# Side-chain choices in a minibinder against an antibiotic biosynthesis monooxygenase

The target was an antibiotic biosynthesis monooxygenase from Alphaproteobacteria, and the sequence used may represent one domain of the protein.

Target sequence: MPDEVILRRWTGKVATERAAEYAKYMAETGIEEVETTDGNLGHQITLRDLGDGTTEITALSWWVSMDAVKAFAGDEPGRARYYTVDDIYLVDRPDFVEHHVVFAGFTQPER

The binder was a helical miniprotein of 73 residues.

Starting sequence: SRELVRAYEQVRAAVAELLALLKEKGDPDYEFIKGLFEKALEEIAASLDDPKEARSFLRFARVMVEFIAERYQ

This is the structural model for those sequences.
């Protein structure tokens, strides 16, 4: 039987006026590598305006298994990794990345 | 390698050009951005004996320069 599909979820926070700019940056540098990794089933970046001058940016990716996630992210996939230049934008950056078993439903983003 | 050192020098030059632009435009984040790019360049220089890591850092820094520069396009 196929292994359980895994949702990998990271959420950070940026100033709202810079959110679109950082989301494009993430798409150019982070999500591109996700798309080309074996076992990846899709990815999204979402934005949520918090109304206080900040916006949450969430990176979502779906994987055929936790083993596929580890092949992408290493042996500690729940630890977030950042580049120094990310601090130009990130006002809050979590230490951890969440992994969820997809229990029901499935969407395979096109492309 | 000589290719990696050249890529580093190209990114370093692009950072300098960006910082000159930000200073000219009076960007309120100039000192903050300058400090972070200087630190990033130091980290890249320290990583030149790990080509995969150094190339990754160079790519991220280069794309970040281009995106910030678009503020003034």
């Amino acid at each position: 039987m196929p292994d359980e599909v895994i949702l990998r979820r990271w959420t950070g926070k940026v100033a709202t006026e810079r959110a679109a700019e950082y989301a494009k940056y993430m798409a150019e540098t982070g999500i591109e590598e996700v798309e080309t990794t074996d076992g990846n089933l899709g990815h999204q970046i979402t934005l949520r305006d918090l109304g206080d001058g900040t916006t949450e940016i969430t990176a979502l990716s779906w994987w055929v298994s936790m083993d596929a996630v580890k092949a992408f992210a290493g042996d500690e996939p729940g630890r977030a990794r950042y580049y120094t230049v990310d601090d130009i934008y990130l006002v809050d950056r979590p230490d951890f990345v969440e992994h969820h078993v997809v229990f029901a439903g499935f969407t395979q983003p096109e492309r | 390698s000589r290719e990696l050192v050249r890529a580093y020098e190209q990114v370093r030059a692009a950072v300098a050009e960006l910082l000159a632009l930000l200073k000219e435009k009076g960007d309120p984040d100039y000192e903050f951005i300058k400090g972070l790019f200087e630190k990033a360049l130091e980290e890249i220089a320290a990583s030149l004996d790990d080509p995969k890591e150094a190339r990754s850092f160079l790519r991220f820094a280069r794309v970040m320069v281009e995106f910030i520069a678009e503020r003034y396009q």

The site on the target comprised helical residues from Arg18 to Glu33 and from Thr84 to Tyr89, together with the loop residues Arg81 and Tyr83. All structures and binding effects described here were computed by a prediction model, not measured in a laboratory. Each variant was built on the best design so far, called the template, and compared with it.

## 1. Met64→Phe + Ile68→Arg

Both mutations lay in binder helix 3. The starting design could not be placed reliably on the target, so the old residues had no assignable partners. After these mutations, the binder was predicted to hold the target about as tightly as the template did. Its placement stayed uncertain, and the starting design remained the template.

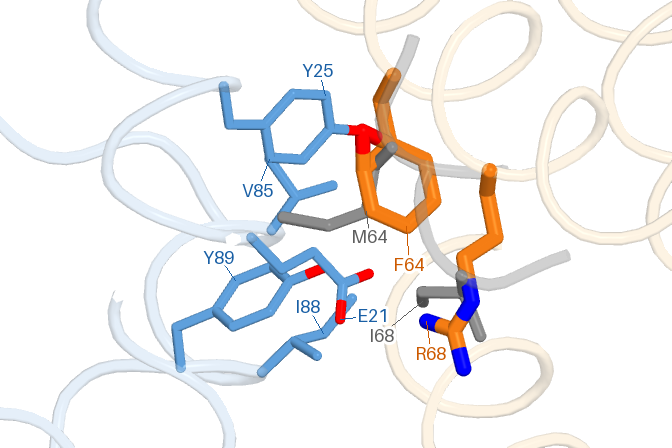
Met64→Phe + Ile68→Arg is shown near target Glu21, Tyr25, Val85, Ile88 and Tyr89, with old side chains gray, new ones orange and target residues blue. Here and below, any dashes link polar atoms that lie close in one sampled model; the text counts only contacts that most of the models share.

## 2. Phe60→His + Val65→Pro

This variant replaced two hydrophobic residues of helix 3, neither with defined contacts. In the prediction, the pair made the binder bind worse, and it was dropped. No reliable interface emerged. Proline lacks the backbone amide hydrogen that a helix needs and may have distorted helix 3, although its effect was not isolated.

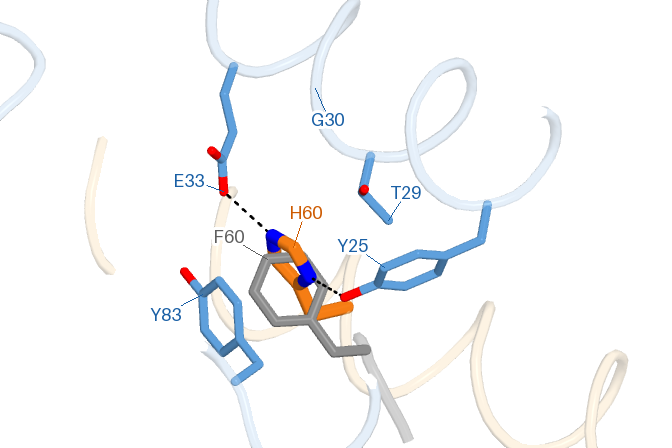
Phe60→His is shown with target Tyr25, Thr29, Glu33 and Tyr83.

## 3. Phe32→His + Lys39→Asn

These helix 2 positions also had no known partners. Engineered into the template, the mutations roughly preserved predicted binding. The binder still had no settled position from which to judge either side chain, and the template was unchanged.

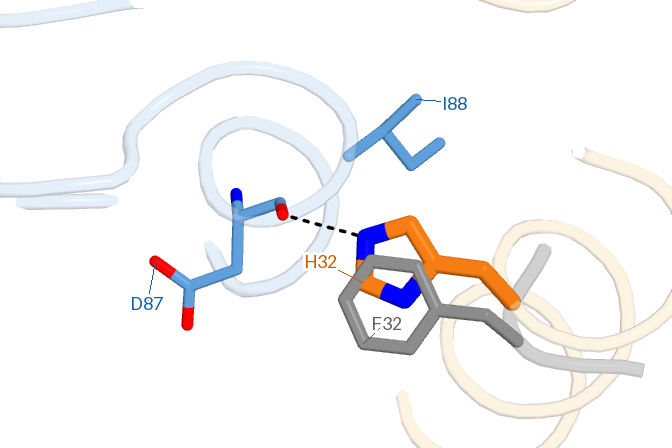
Phe32→His is shown with target Asp87 and Ile88.

## 4. Arg71→Met

This mutation removed a positive charge near the end of helix 3, where the contacts of Arg71 were undefined. Per the model, it probably lowered affinity for the target, and arginine was kept. Without a dependable complex, contacts could not explain the loss.

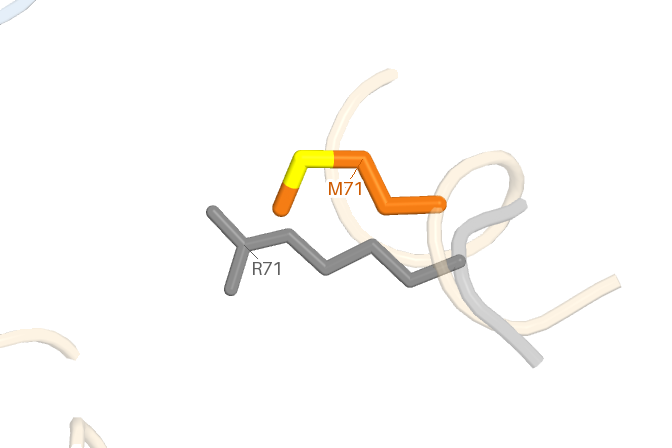
Arg71→Met is shown with the old binder laid onto the new pose and no target residue near enough to draw.

## 5. Leu36→Lys + Phe60→His

Two hydrophobic residues without assigned contacts, one in helix 2 and one in helix 3, became polar. According to the prediction, this made the binder far better at holding the target, and the variant became the template.

The interface was now well defined. Binder Lys36 lay against target Asp87 and Ile88, while His60 hydrogen-bonded to target Tyr25 and Glu33 and touched Thr29 and Tyr83. Histidine offers polar ring atoms that phenylalanine lacks, and lysine combines a hydrocarbon stem with a positive tip. Both plausibly suited these partly polar surroundings, but neither could be credited alone.

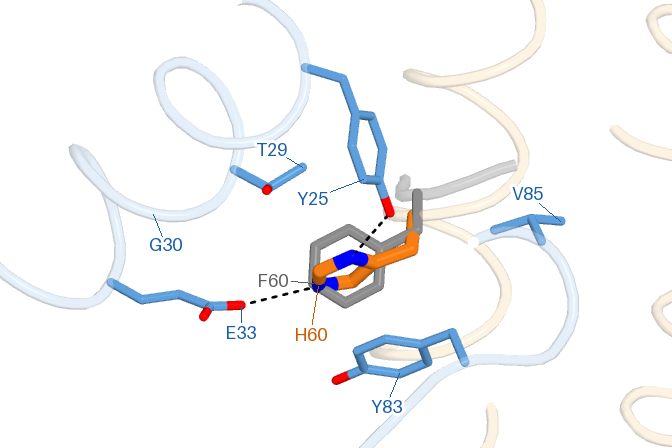
Phe60→His is shown among target Tyr25, Thr29, Glu33, Tyr83 and Val85.

## 6. Phe32→Tyr + Glu43→Asn

In helix 2, Phe32 rested on target Asp87 and Ile88, and Glu43 hydrogen-bonded to target Thr84. After both were mutated, the binder was predicted to hold on far more loosely, and the template stood.

Tyr32 still touched Ile88 and formed a hydrogen bond to the Asp87 backbone, while Asn43 kept the bond to Thr84. Elsewhere, binder Arg71 lost its packing against target Arg18. The added hydroxyl or the lost charge may have been costly, but the local contacts did not explain so large a drop.

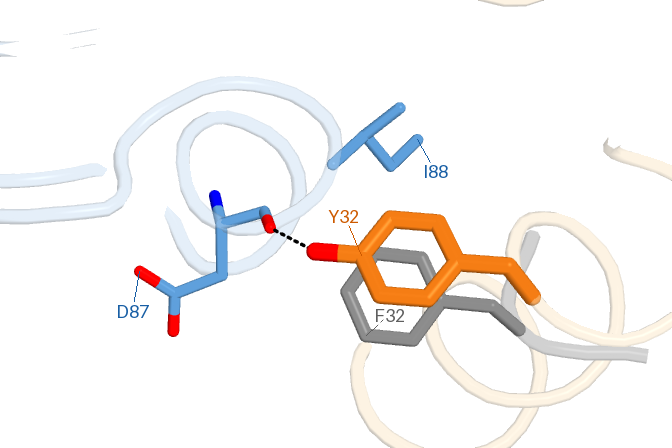
Phe32→Tyr is shown beside target Asp87 and Ile88.

## 7. Lys36→Arg

Lys36, which lay against target Asp87 and Ile88, was exchanged for another positive residue. The modelled binder bound far worse, so lysine stayed.

Arg36 reached the same partners, but packing was lost between binder Ile33 and target Ile88, and between binder Arg71 and target Arg18. The broader guanidinium group probably disturbed the seating of the binder. Positive charge alone was evidently not enough at this position.

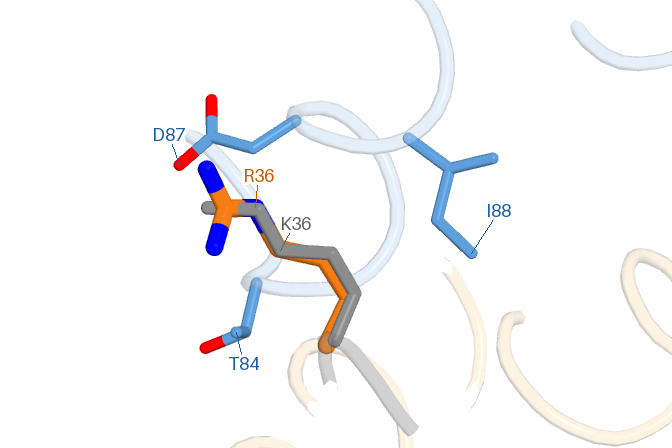
Lys36→Arg is shown with target Thr84, Asp87 and Ile88.

## 8. Asp29→Ala + Phe37→Tyr

Asp29, in a binder loop, formed a salt bridge with target Arg18, and Phe37 in helix 2 sat against target Val85 and Ile88. Introduced into the template, the mutations greatly loosened predicted binding and were discarded.

The binder could no longer be placed with confidence. Alanine cannot form the salt bridge, and tyrosine would bring a hydroxyl to a nonpolar patch. Either change, or both, could have been responsible.

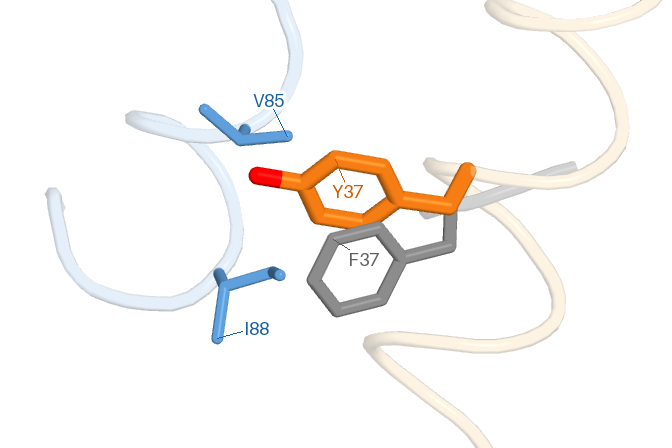
Phe37→Tyr is shown near target Val85 and Ile88, with the variant laid onto the earlier design's pose.

## 9. Arg71→Phe

Binder Arg71 touched target Arg18 and Glu21, forming a salt bridge with the glutamate while lying close to the like-charged arginine. Per the model, phenylalanine here probably lowered affinity, and it was not adopted.

Phe71 touched only Glu21, and binder Val63 lost contact with target Glu28. The salt bridge seemed to be worth more than relief from the nearby positive charge. Methionine had also fared worse than arginine in variant 4.

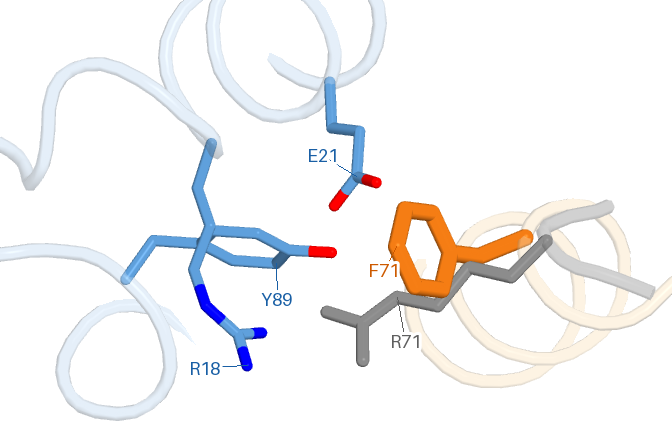
Arg71→Phe is shown with target Arg18, Glu21 and Tyr89.

## 10. Lys39→Arg

Lys39 in helix 2 leaned on target Thr84. According to the prediction, arginine made the binder no better or worse at holding the target, and the template was retained. Arg39 made the same contact. The exchange that was so costly at position 36 was tolerated here, perhaps because the larger tip had more room.

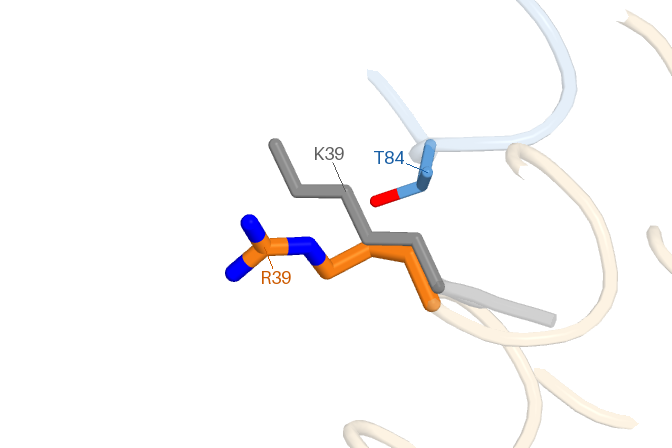
Lys39→Arg is shown beside target Thr84.

## 11. Phe37→Leu + His60→Leu

Phe37 covered target Val85 and Ile88, while His60 hydrogen-bonded to target Tyr25 and Glu33 and touched Thr29 and Tyr83. After both became leucine, the binder was expected to hold the target more loosely, so neither mutation was kept.

Leu37 reached only Ile88. Leu60 fitted against Tyr25, Thr29 and Tyr83 without the hydrogen bonds, and binder Ser56 lost its packing against Tyr83. Reduced nonpolar coverage and the missing polar bonds may both have contributed.

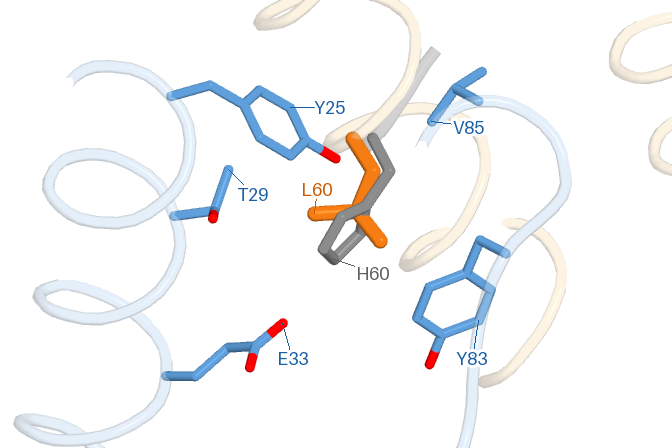
His60→Leu is shown among target Tyr25, Thr29, Glu33, Tyr83 and Val85.

## 12. Glu43→Asp + Arg71→Met

This variant shortened Glu43, the hydrogen-bond partner of target Thr84, and replaced Arg71, which touched target Arg18 and paired with Glu21. In the prediction, the binder bound far worse, and the template stood.

Asp43 still bonded to Thr84. Met71 touched Glu21 without a salt bridge, and binder Phe67 gained a contact with that glutamate. Loss of the charge pair was a likely contributor, consistent with the other replacements of Arg71, though the shorter acid may have added to the cost.

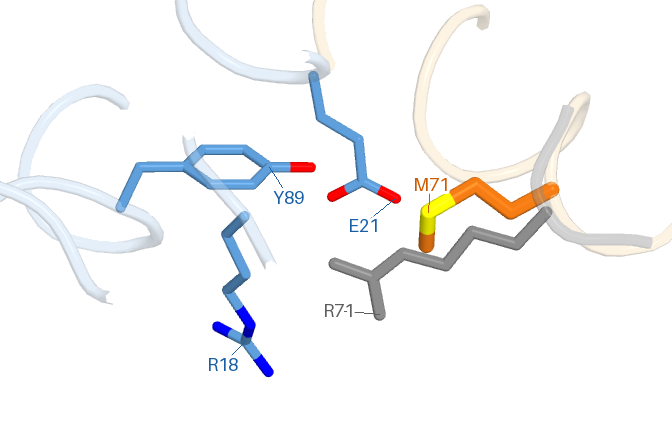
Arg71→Met is shown with target Arg18, Glu21 and Tyr89.

## 13. Ser56→Thr + Met64→Phe

In helix 3, Ser56 touched and hydrogen-bonded to target Tyr83, and Met64 nestled among target Tyr25, Val85 and Tyr89. Engineered into the template, the two larger residues sharply loosened modelled binding and were rejected.

Thr56 touched Tyr83 but lost the hydrogen bond. Phe64 kept the partners of methionine and added Ile88, yet binder Phe37 and Ile68 both lost Ile88, and Lys39 lost target Thr84. The rigid ring may have crowded out its neighbors, although its effect could not be separated from that of Thr56.

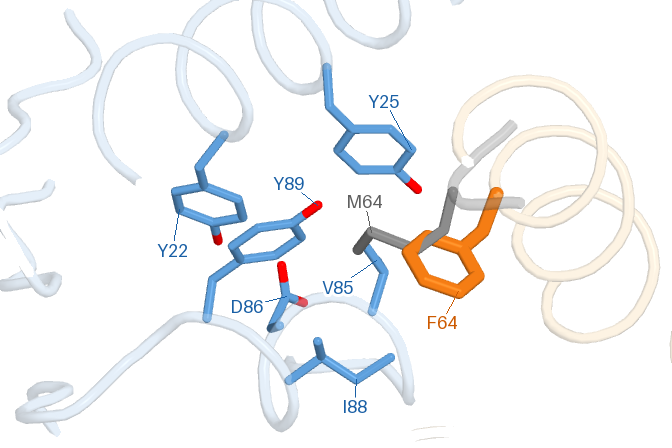
Met64→Phe is shown with target Tyr25, Val85, Ile88 and Tyr89.

## 14. Phe37→Leu + Ser56→Phe

These mutations shrank the residue over target Val85 and Ile88 and enlarged the one bonded to target Tyr83. Per the model, they probably lowered affinity, and the template was kept.

Leu37 again failed to reach Val85. Phe56 gave up Tyr83 and lay against target Glu33 instead. Each mutation repeated a loss seen in an earlier weaker variant, suggesting that both contacts mattered, though neither was tested alone.

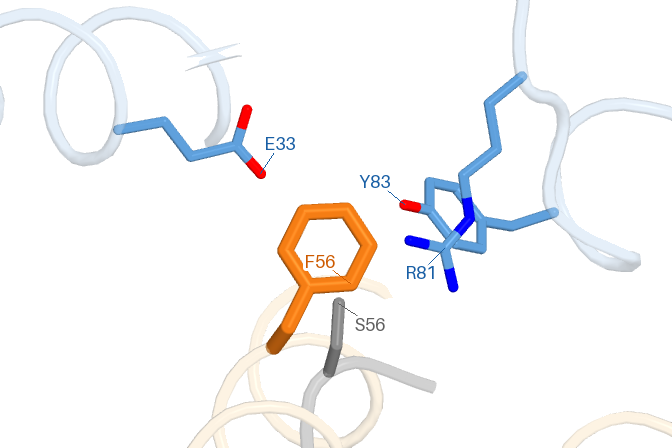
Ser56→Phe is shown with target Glu33, Arg81 and Tyr83.

## 15. Phe57→Leu

Phe57 in helix 3 rested against Tyr83 in the target loop. According to the prediction, leucine made the binder far better at holding the target, and this variant became the template.

Leu57 kept the Tyr83 contact, and binder Lys36 gained one with target Thr84. The improvement belonged to this single mutation, although the contacts changed little. The smaller side chain perhaps let the binder settle more comfortably against the loop.

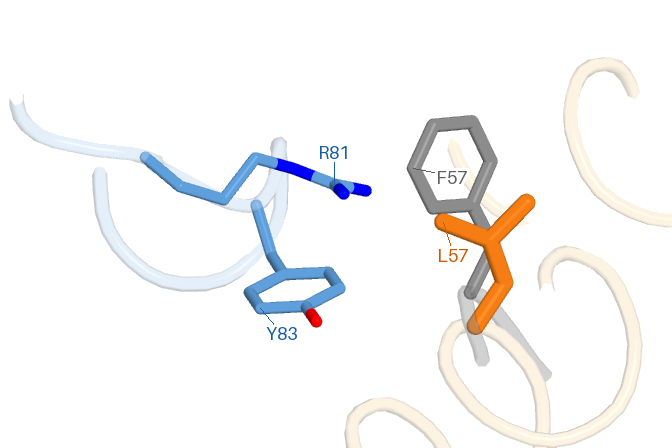
Phe57→Leu is shown beside target Arg81 and Tyr83.

## 16. Phe32→Leu + Phe67→Leu

Phe32 in helix 2 touched target Asp87 and Ile88, and Phe67 in helix 3 lay across target Lys24, Tyr25 and Glu28. After both became leucine, the binder was predicted to hold the target more tightly than the template did, and both mutations were carried forward.

Leu32 kept Ile88, and Leu67 kept Lys24 and Tyr25, so each shed an acidic neighbor. Binder His60 packed against target Glu33 and recovered a hydrogen bond to it that the preceding template lacked, while binder Arg62 gained a salt bridge with target Glu32. Trimming the rings may have helped these polar groups meet, but the share of each mutation was unknown.

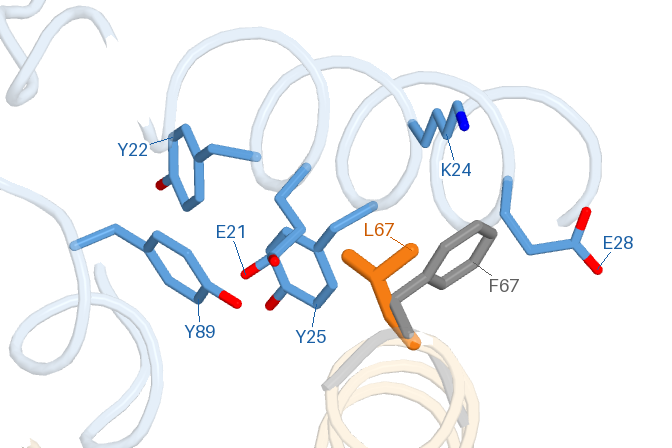
Phe67→Leu is shown with target Glu21, Lys24, Tyr25 and Glu28.

## What the target wants from a binder

Variant 16 was the best design overall, with far better predicted binding than the start. It carried Phe32→Leu + Leu36→Lys + Phe57→Leu + Phe60→His + Phe67→Leu.

Final sequence: SRELVRAYEQVRAAVAELLALLKEKGDPDYELIKGKFEKALEEIAASLDDPKEARSLLRHARVMVELIAERYQ

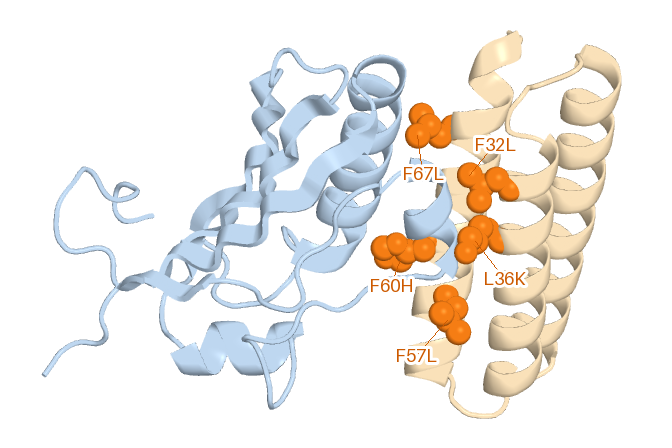
The whole final complex is shown with the target pale blue, the binder pale orange and the side chains that differ from the start as orange spheres.

On binder helix 3, the predictions favored histidine at 60 for hydrogen bonds to target Tyr25 and Glu33, with a small serine at 56 and leucine at 57 against target Tyr83. Nonaromatic, hydrophobic Val63, Met64 and Leu67 surrounded target Tyr25. On helix 2, they favored lysine at 36, salt-bridged to target Asp87, and phenylalanine at 37 over target Val85 and Ile88. Binder Leu32, Ile33 and Ile68 completed the nonpolar cover of Ile88.

Around this center, the favored design matched charges. Binder Asp29 and Glu53 paired with target Arg18 and Arg81 respectively, binder Arg59 and Arg62 met the acidic patch of target Glu32 and Glu33, and binder Arg71 paired with target Glu21. Beside target Thr84, binder Glu43 supplied a hydrogen bond, and position 39 accepted lysine or arginine.

The clearest predicted penalties, each isolated by a single mutation, were for arginine at 36, phenylalanine at 57 and hydrophobic replacements of Arg71. Paired mutations argued less directly against enlarging 56 or 64, altering Asp29, Phe37 or Glu43, and placing tyrosine at 32 or proline in helix 3. Overall, the predictions favored moderately sized hydrophobic side chains that left the polar contacts intact, with an aromatic ring retained at 37.